Interviewer: The target is aldoketomutase from Pseudomonadota: MSIRIAHANYRIREVQPTVDFWRQLGLEVVGNLQIADGYCLLYLGASGDDQTTIELAYRETPGESYDFSPGAGHIALAVGNLDELVGKLESNGVPVSIAPFNPVPGNSLRVAFVIDPNGMKVELIEGTFPTPRDPLPDMLR

The starting minibinder is: MFNQFSKEVKQHILDNHDKLDDEHVGMIVYSFVKENGLPRPSLEEFEELLAMDYESLKKYFNQ

Structure prediction before any mutation:
């Protein structure tokens, strides 16, 4: 069984300055899931890698209670056997904040969330949801 | 616009309401819009969907 880092997710205030920062570190935009006009998930990877990414959550007009702290984000791992891993973690006393389920109907993706000793949200992902490549805003081209 | 979801998608959202976060709902919306060739929702439309509690959502889907 192979476990792999899938992504680190956090919320951003502005797209261009954030993407410019990561580009200085050698990352590039490898995906864009445009959920709504003014809400997208941007994926940044090294050398075009779309398997291990930084997942930036952007809302153009976030509400006053929208939490930009690091704790609102999460770290995701790709796993080979979600139910077995979650069962083992739970038997060892790891908090399971979301039990394994399929979030998107008609898709093989299954997810669970566990909490590390520091309160970090850890997403465990079995299966795939293809990385979308919706057109990027002109300013990122 | 979300009343156009299939019965299966509506039931899935209701059945998993306590587990779905904003990104999960976003992925459902994205998949539906793309599969049906529909325009993306506005942020306001999407936020209104997210703000519904279970009972409000159930009523909304039964319109």
């Amino acid at each position: 069984m192979s476990i792999r880092i899938a992504h680190a997710n956090y919320r951003i205030r502005e797209v261009q300055p954030t993407v410019d920062f990561w580009r200085q570190l050698g990352l590039e935009v490898v995906g864009n899931l445009q959920i709504a006009d003014g809400y997208c998930l941007l994926y940044l990877g090294a050398s075009g890698d779309d398997q291990t990414t930084i997942e930036l959550a952007y809302r153009e007009t976030p509400g006053e209670s929208y939490d930009f702290s690091p704790g609102a984000g999460h770290i995701a791992l790709a796993v080979g056997n979600l139910d077995e891993l979650v069962g083992k973690l739970e038997s060892n006393g790891v908090p399971v904040s979301i039990a394994p389920f399929n979030p998107v109907p008609g898709n093989s993706l299954r997810v669970a969330f566990v909490i590390d000793p520091n309160g970090m949200k850890v997403e465990l992902i079995e299966g795939t949801f293809p990385t979308p490549r919706d057109p990027l805003p002109d300013m990122l081209r | 616009m979300f009343n156009q979801f299939s019965k299966e998608v509506k039931q899935h959202i209701l059945d998993n309401h306590d587990k779905l976060d904003d990104e999960h709902v976003g992925m459902i919306v994205y998949s539906f819009v793309k599969e049906n060739g529909l325009p993306r929702p506005s942020l306001e439309e999407f936020e209104e969907l997210l703000a519904m509690d279970y009972e409000s959502l159930k009523k909304y889907f039964n319109q």

All structures and binding outcomes here are computed predictions, not experimental measurements.

The first candidate is V9F/D22W. Binder V9 rests against target P105, and D22 forms salt bridges with target R11 and R59. What happens?

Designer: The pair is predicted to weaken binding. F9 only grazes target F101, while W22 lies against target Y39, R59 and Y66. The binder shifts, and its H12 loses hydrogen bonds to the target backbone. Lost charge pairing and added bulk may both contribute.

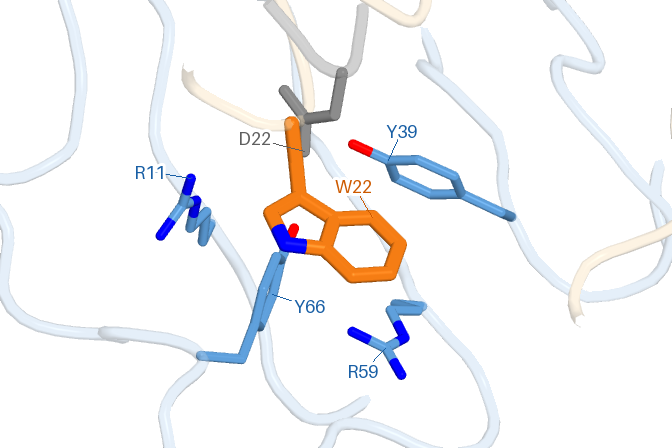
D22W is shown with the old side chain in gray, the new in orange, and target R11, Y39, R59 and Y66 in blue. Here and below, any dashes link polar atoms that lie close in one sampled model; the text counts only contacts that most of the models share.

Interviewer: What about E23D/Y30F? Binder E23 hydrogen-bonds to target N9 but sits near the acidic E55. Binder Y30 touches target L33, Q34 and P132 and hydrogen-bonds to D134.

Designer: The modelled interface deteriorates. D23 bonds to target Y39 instead, while F30 loses target Q34 and the bond to D134. The missing hydroxyl is a plausible cost, though the edits aren't separated.

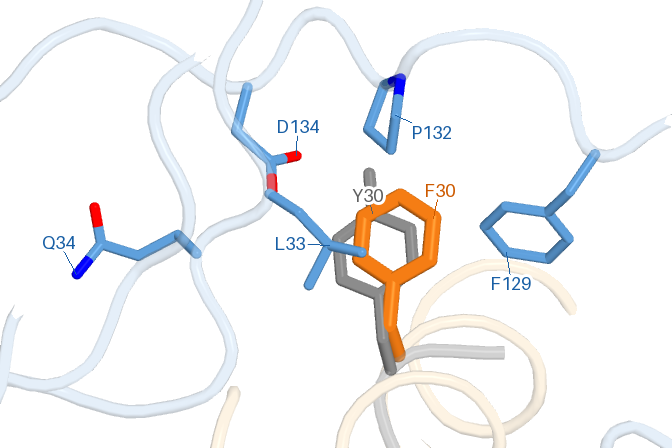
Y30F is shown with target L33, Q34, P132 and D134.

Interviewer: And D22K/Y30E/L43S? Binder D22 pairs with the target arginines, Y30 bonds to target D134, and L43 touches target T61 and shares a backbone hydrogen bond with D37.

Designer: This is expected to be a much weaker binder. K22 sits near target R59 and E30 near target D134, so both probably meet repulsion. S43 makes only faint contact.

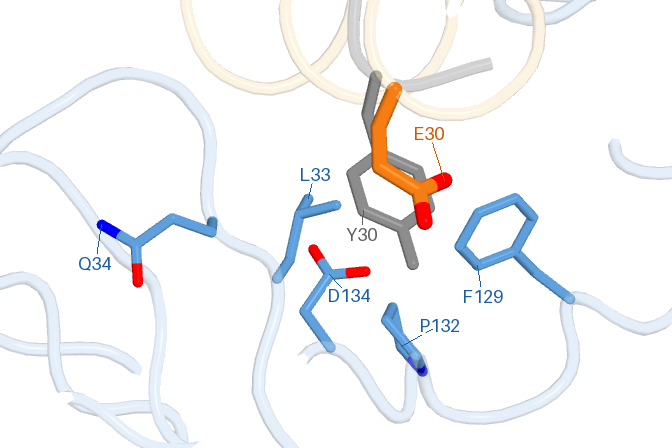
Y30E appears beside target L33, Q34 and D134.

Interviewer: Next is S31D/F46M/E48K. Binder S31 brushes target V104 and F129, F46 lies against target I35 and Y39, and E48 has no lasting contact.

Designer: These edits are predicted to strengthen binding, and the candidate becomes the working design. D31 settles against target V104, M46 keeps both partners, and K48 stays off the interface. Binder E23 also trades target N9 for Y39, away from E55. Flexible methionine may fit better, but no single edit can take the credit.

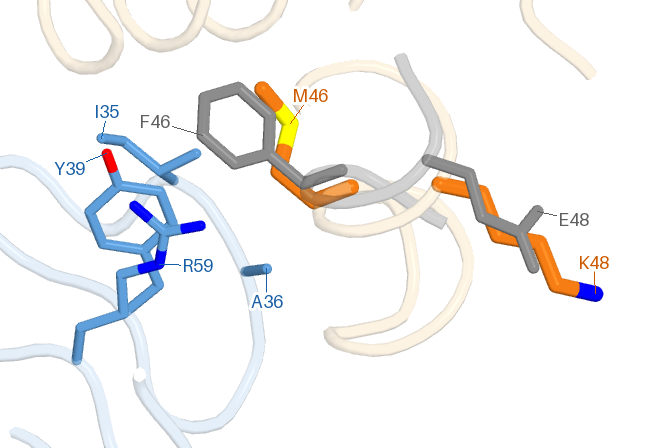
F46M and E48K are shown with target I35, A36, Y39 and R59.

Interviewer: How does L20A/R40L fare? Both are binder loop positions: L20 covers target F101 and P103, and R40 hydrogen-bonds to the backbone of target Q34.

Designer: The modelled interface deteriorates sharply. A20 reaches only F101, and L40 touches Q34 without bonding to it. Alanine seems too short, and leucine's side chain cannot donate a hydrogen bond.

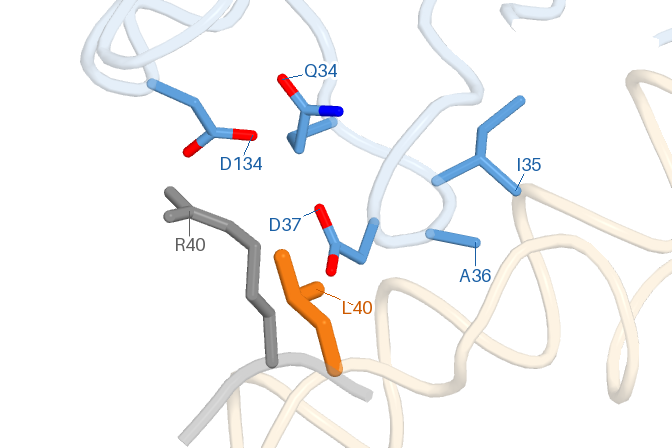
R40L is drawn with target Q34, A36, D37 and D134.

Interviewer: What of V9N/I28G/L50Q? Binder V9 now only grazes target P105, I28 in the second helix spans target P103, V104 and P105, and L50 in the third touches target Y39.

Designer: Predicted binding is far weaker. N9 remains marginal, G28 hardly reaches P103, and Q50 leaves Y39 to brush target R59. Lost hydrophobic contact is the likely cost, and glycine may also loosen the helix.

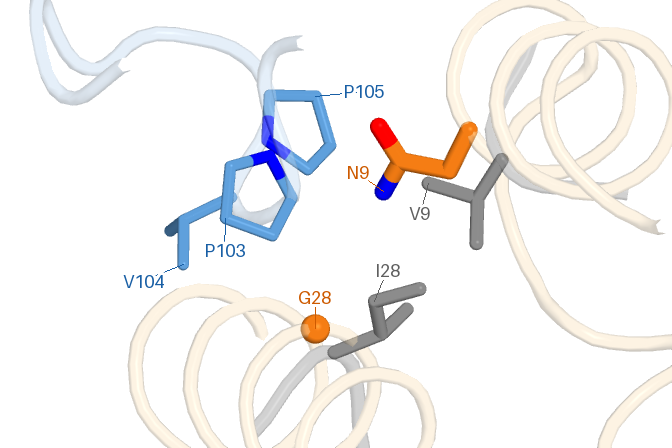
I28G and V9N appear with target P103, V104 and P105.

Interviewer: Then comes E23D/V25I, in the second helix. Binder E23 touches target Y39 and L41 and hydrogen-bonds to the former, while V25 has no regular target partner.

Designer: This is expected to be a stronger binder, and both edits join the working design. D23 keeps the hydrogen bond, and I25 stays off the target. Binder D22 gains a backbone hydrogen bond to target Y39, and binder M27 reaches target L33. The shorter acid may seat the helix better, or isoleucine may help internal packing. It also hints that Y30F was the trouble in E23D/Y30F.

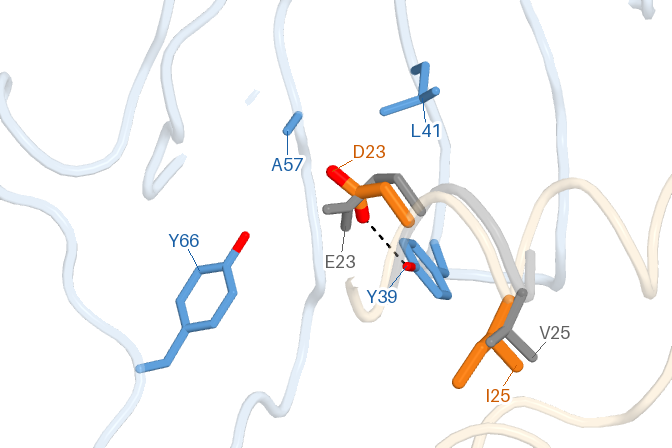
E23D and V25I are shown with target Y39, L41, A57 and Y66.

Interviewer: How about D22N/D23E/L50F? All three old residues contact target Y39, and binder D22 also pairs with target R59.

Designer: The combination is predicted to weaken binding greatly. N22 loses the salt bridge, and E23 lies near target E55, although F50 touches both Y39 and R59. Poorer charge matching probably outweighs the ring's contacts.

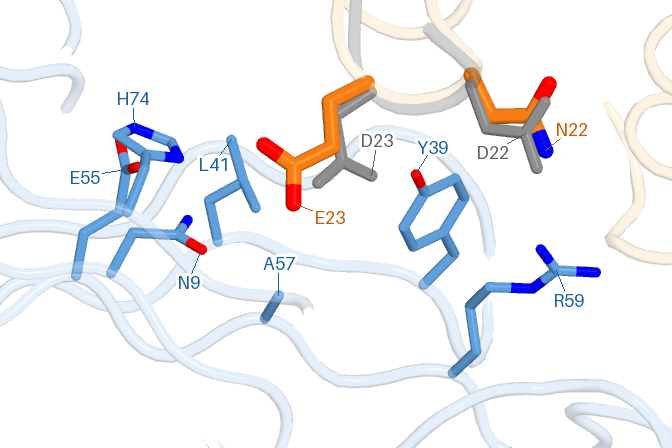
D23E and D22N are drawn with target Y39, L41, E55 and R59.

Interviewer: And L20K/R40Q/L43M? Binder L20 covers target F101 and P103, R40 bonds to target Q34 and now pairs with D134, and L43 rests on target G38 and T61.

Designer: A much weaker binder is expected. K20 leaves its hydrophobic patch, its backbone bonding to target R59. Q40 bonds to the target backbone but has no charge for D134, and M43 moves to target Y39. The new contacts apparently cannot replace the old.

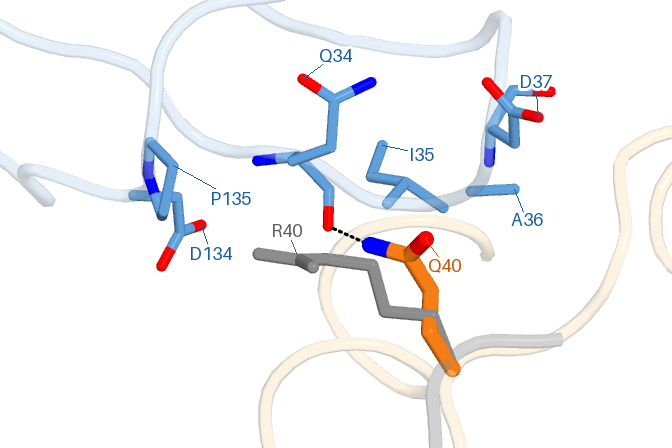
R40Q appears with target Q34, I35, A36, D37 and D134.

Interviewer: What does D31N/M46F/K48E do? Binder D31 touches target V104, M46 touches target I35 and Y39, and K48 has no stable partner.

Designer: The modelled interface deteriorates badly. N31 moves to target F129, F46 keeps the same partners, and E48 remains free. Binder R40 loses its salt bridge to target D134. Two edits restore starting residues, which supports the earlier trio without showing which member matters.

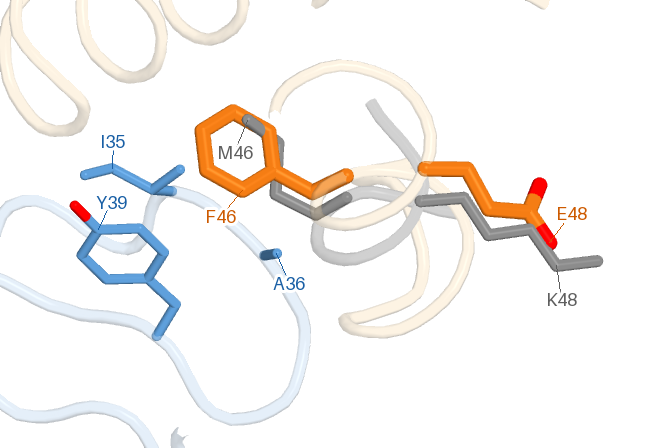
M46F and K48E are shown with target I35, A36 and Y39.

Interviewer: Consider H24Y/Y30Q/E47K. Binder H24 touches target P103, Y30 lies along target L33 and Q34 while bonding to D134, and E47 pairs with target R59.

Designer: It is predicted to weaken binding, despite new hydrogen bonds from Y24 to target E123, Q30 to the backbone of target I35, and K47 to target T61. The links these positions had to D134 and R59 are gone, and may have been worth more.

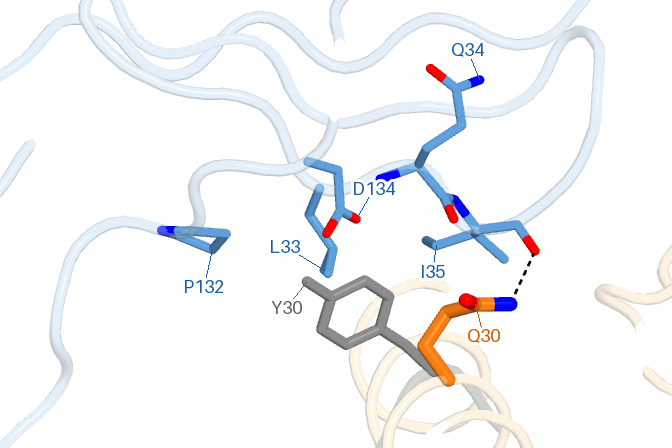
Y30Q is drawn beside target L33, Q34, I35 and D134.

Interviewer: What about D23W/L50A? Binder D23 hydrogen-bonds to target Y39, and L50 leans against that same tyrosine.

Designer: That should be a far weaker binder, according to the prediction. W23 touches target L41, and A50 makes no lasting contact. Binder D22 also loses its bond to Y39, so a loosened hold on that tyrosine may be responsible.

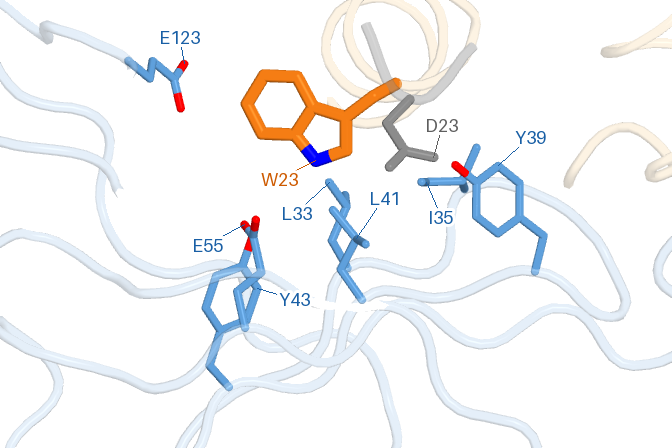
D23W is shown with target I35, Y39, L41 and E55.

Interviewer: And D23W/Y30N, replacing the binder residues that hydrogen-bond to target Y39 and D134?

Designer: Predicted binding weakens greatly. W23 now nestles among target L33, I35, Y39, C40, L41 and A57, while N30 bonds only to the backbone of target Q34. Binder I28 loses target P103, and binder D31 loses target V104. Accommodating tryptophan may disturb the rest of the helix, though losing the tyrosine could matter as much.

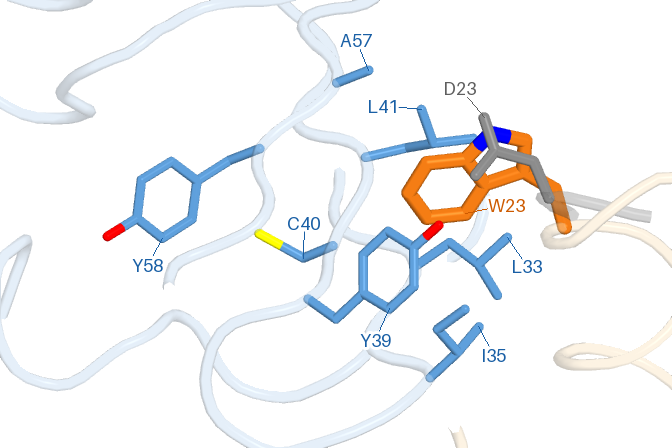
D23W appears among target L33, I35, Y39, C40, L41 and A57.

Interviewer: Next is D22R/Y30I/L43E. Binder D22 pairs with target R59, Y30 bonds to target D134, and L43 touches target G38 and T61.

Designer: The modelled interface deteriorates severely. R22 faces the positive R59, and I30 keeps to the target strand but loses D134. E43 bonds to T61 but lies near target E60. Like charges probably contribute again.

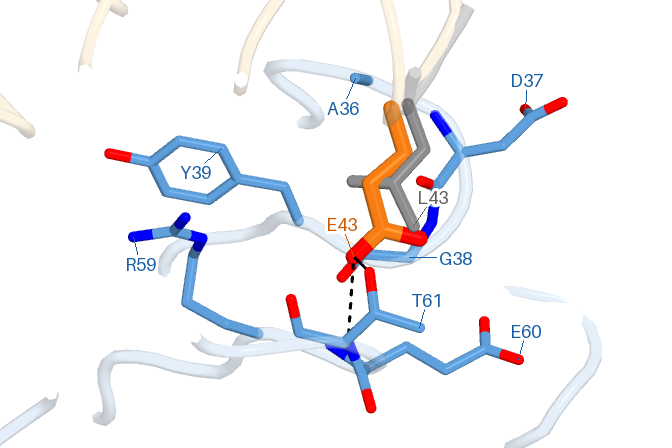
L43E is shown with target G38, R59, E60 and T61.

Interviewer: How does H17L/G26Y/L50P fare? Binder H17 has no regular target contact, G26 skims target I35, and L50 touches target Y39.

Designer: It is expected to be a much weaker binder. The prediction cannot place it reliably, so its contacts are unknown. Tyrosine may not fit where glycine sat, and proline may disrupt the third helix.

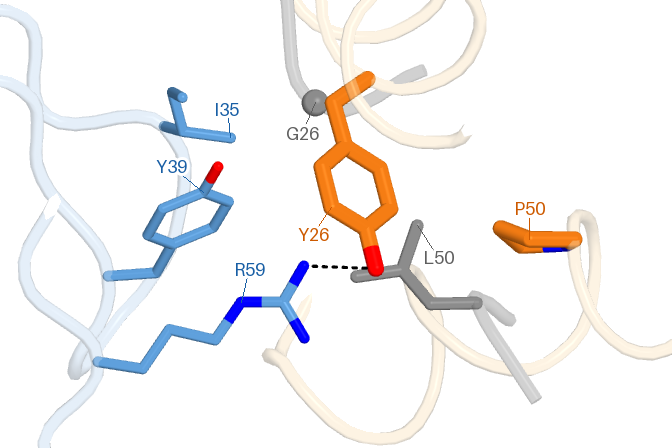
G26Y and L50P are drawn with target I35, Y39 and R59.

Interviewer: What of P41A/S42L/L50I? Binder loop residues P41 and S42 lightly brush the target around A36, and L50 rests on target Y39.

Designer: These edits are predicted to weaken binding substantially. None of the new residues holds a target contact, and binder R40 loses its salt bridge to target D134. Proline may help shape the loop, and isoleucine's different branching may suit position 50 poorly.

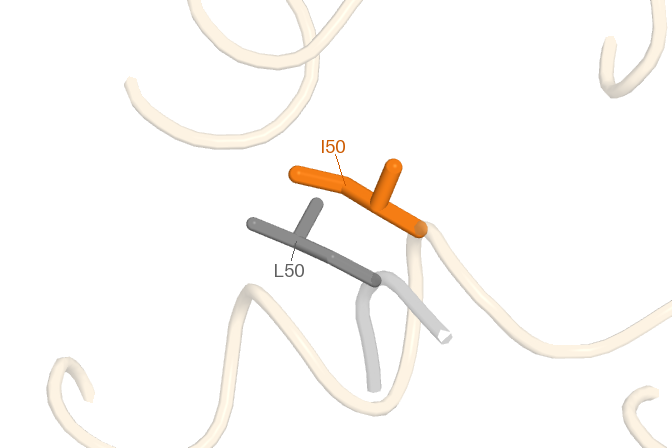
L50I is shown with the old binder laid onto the new pose and no target residue near enough to draw.

Interviewer: And L20F/Y30F/E47D? Binder L20 covers target F101 and P103, Y30 contacts target L33, Q34 and D134, and E47 pairs with target R59.

Designer: The modelled interface deteriorates a great deal. F20 and D47 keep their partners, but F30 loses Q34 and the hydrogen bond to D134. Binder K34 loses its salt bridge to D134 too. That points to the hydroxyl again, without isolating it.

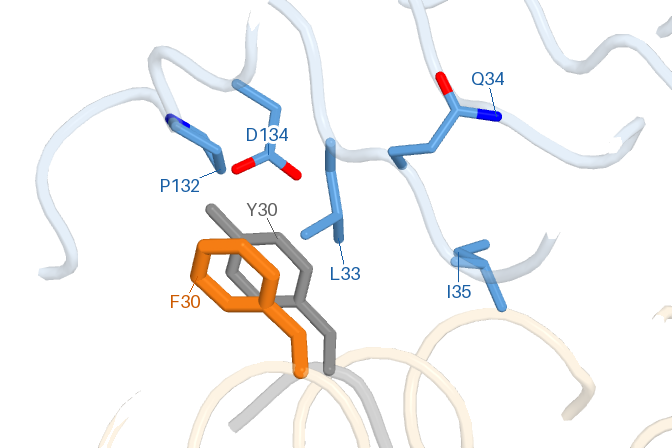
Y30F appears with target L33, Q34, I35 and D134.

Interviewer: What happens with G26A/P41S/L50F? Binder G26 and P41 both graze target I35, and L50 touches target Y39.

Designer: Much weaker binding is predicted. A26 meets I35 and Y39, S41 makes a backbone bond with target D37, and F50 keeps Y39. However, binder D22 loses its bond to target Y39, and binder R40 its bonds to target Q34 and D134. Extra bulk may nudge the binder out of position.

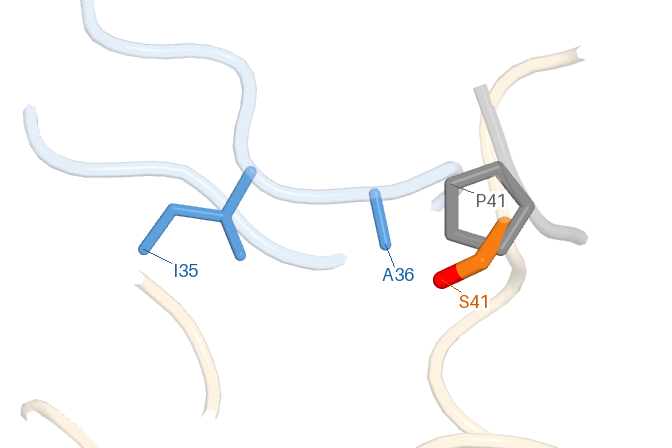
P41S is drawn beside target I35 and A36.

Interviewer: How about N3K/D18E? Neither binder residue, one in the opening loop and one in the first helix, has a lasting target contact.

Designer: Predicted binding is essentially unchanged, and the working design stays as it is. K3 and E18 also remain off the interface, which probably explains it.

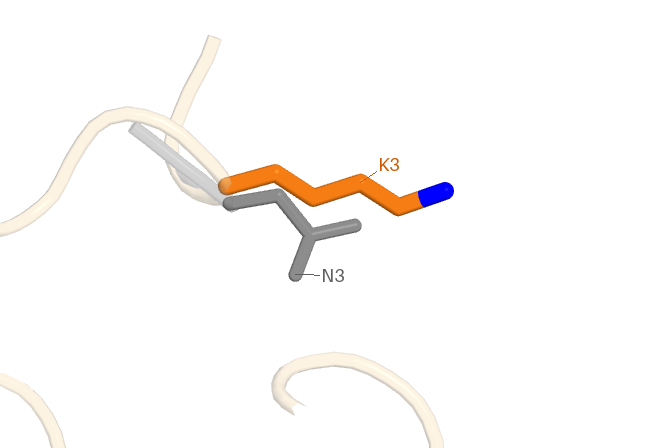
N3K is shown with no target residue close enough to draw.

Interviewer: Which design is best overall?

Designer: The one carrying E23D/V25I/S31D/F46M/E48K, which has a confidently modelled interface and is expected to be a far stronger binder than the start. Its sequence is: MFNQFSKEVKQHILDNHDKLDDDHIGMIVYDFVKENGLPRPSLEEMEKLLAMDYESLKKYFNQ

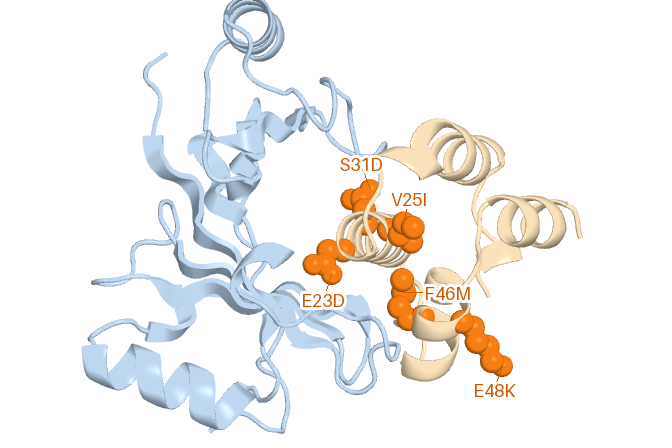
The whole final complex shows the target in pale blue, the binder in pale orange, and side chains that differ from the start as orange spheres.

Interviewer: So what does this target want from a binder?

Designer: The predictions favor hydrophobic cover for the target loop from F101 to P105, supplied by binder L20, M27 and I28, with binder H12 hydrogen-bonding to its backbone and D31 beside target V104. Around target Y39, they favor a short acid at binder position 23, methionine at 46 and leucine at 50.

They also favor matched charges: acids at binder 22 and 47 for target R59, and bases at binder 34 and 40 for target D134. Tyrosine suits binder position 30, offering a ring to target L33 and a hydroxyl to D134.

They disfavor like charges near target E55, R59, E60 or D134, trimmed hydrophobic side chains, added bulk at binder 23 or 26, and replacing binder P41. Since every candidate combines edits, each preference is an inference. Across them, the predictions favor preserving the existing salt bridges and hydrogen bonds over gaining new contacts at their expense.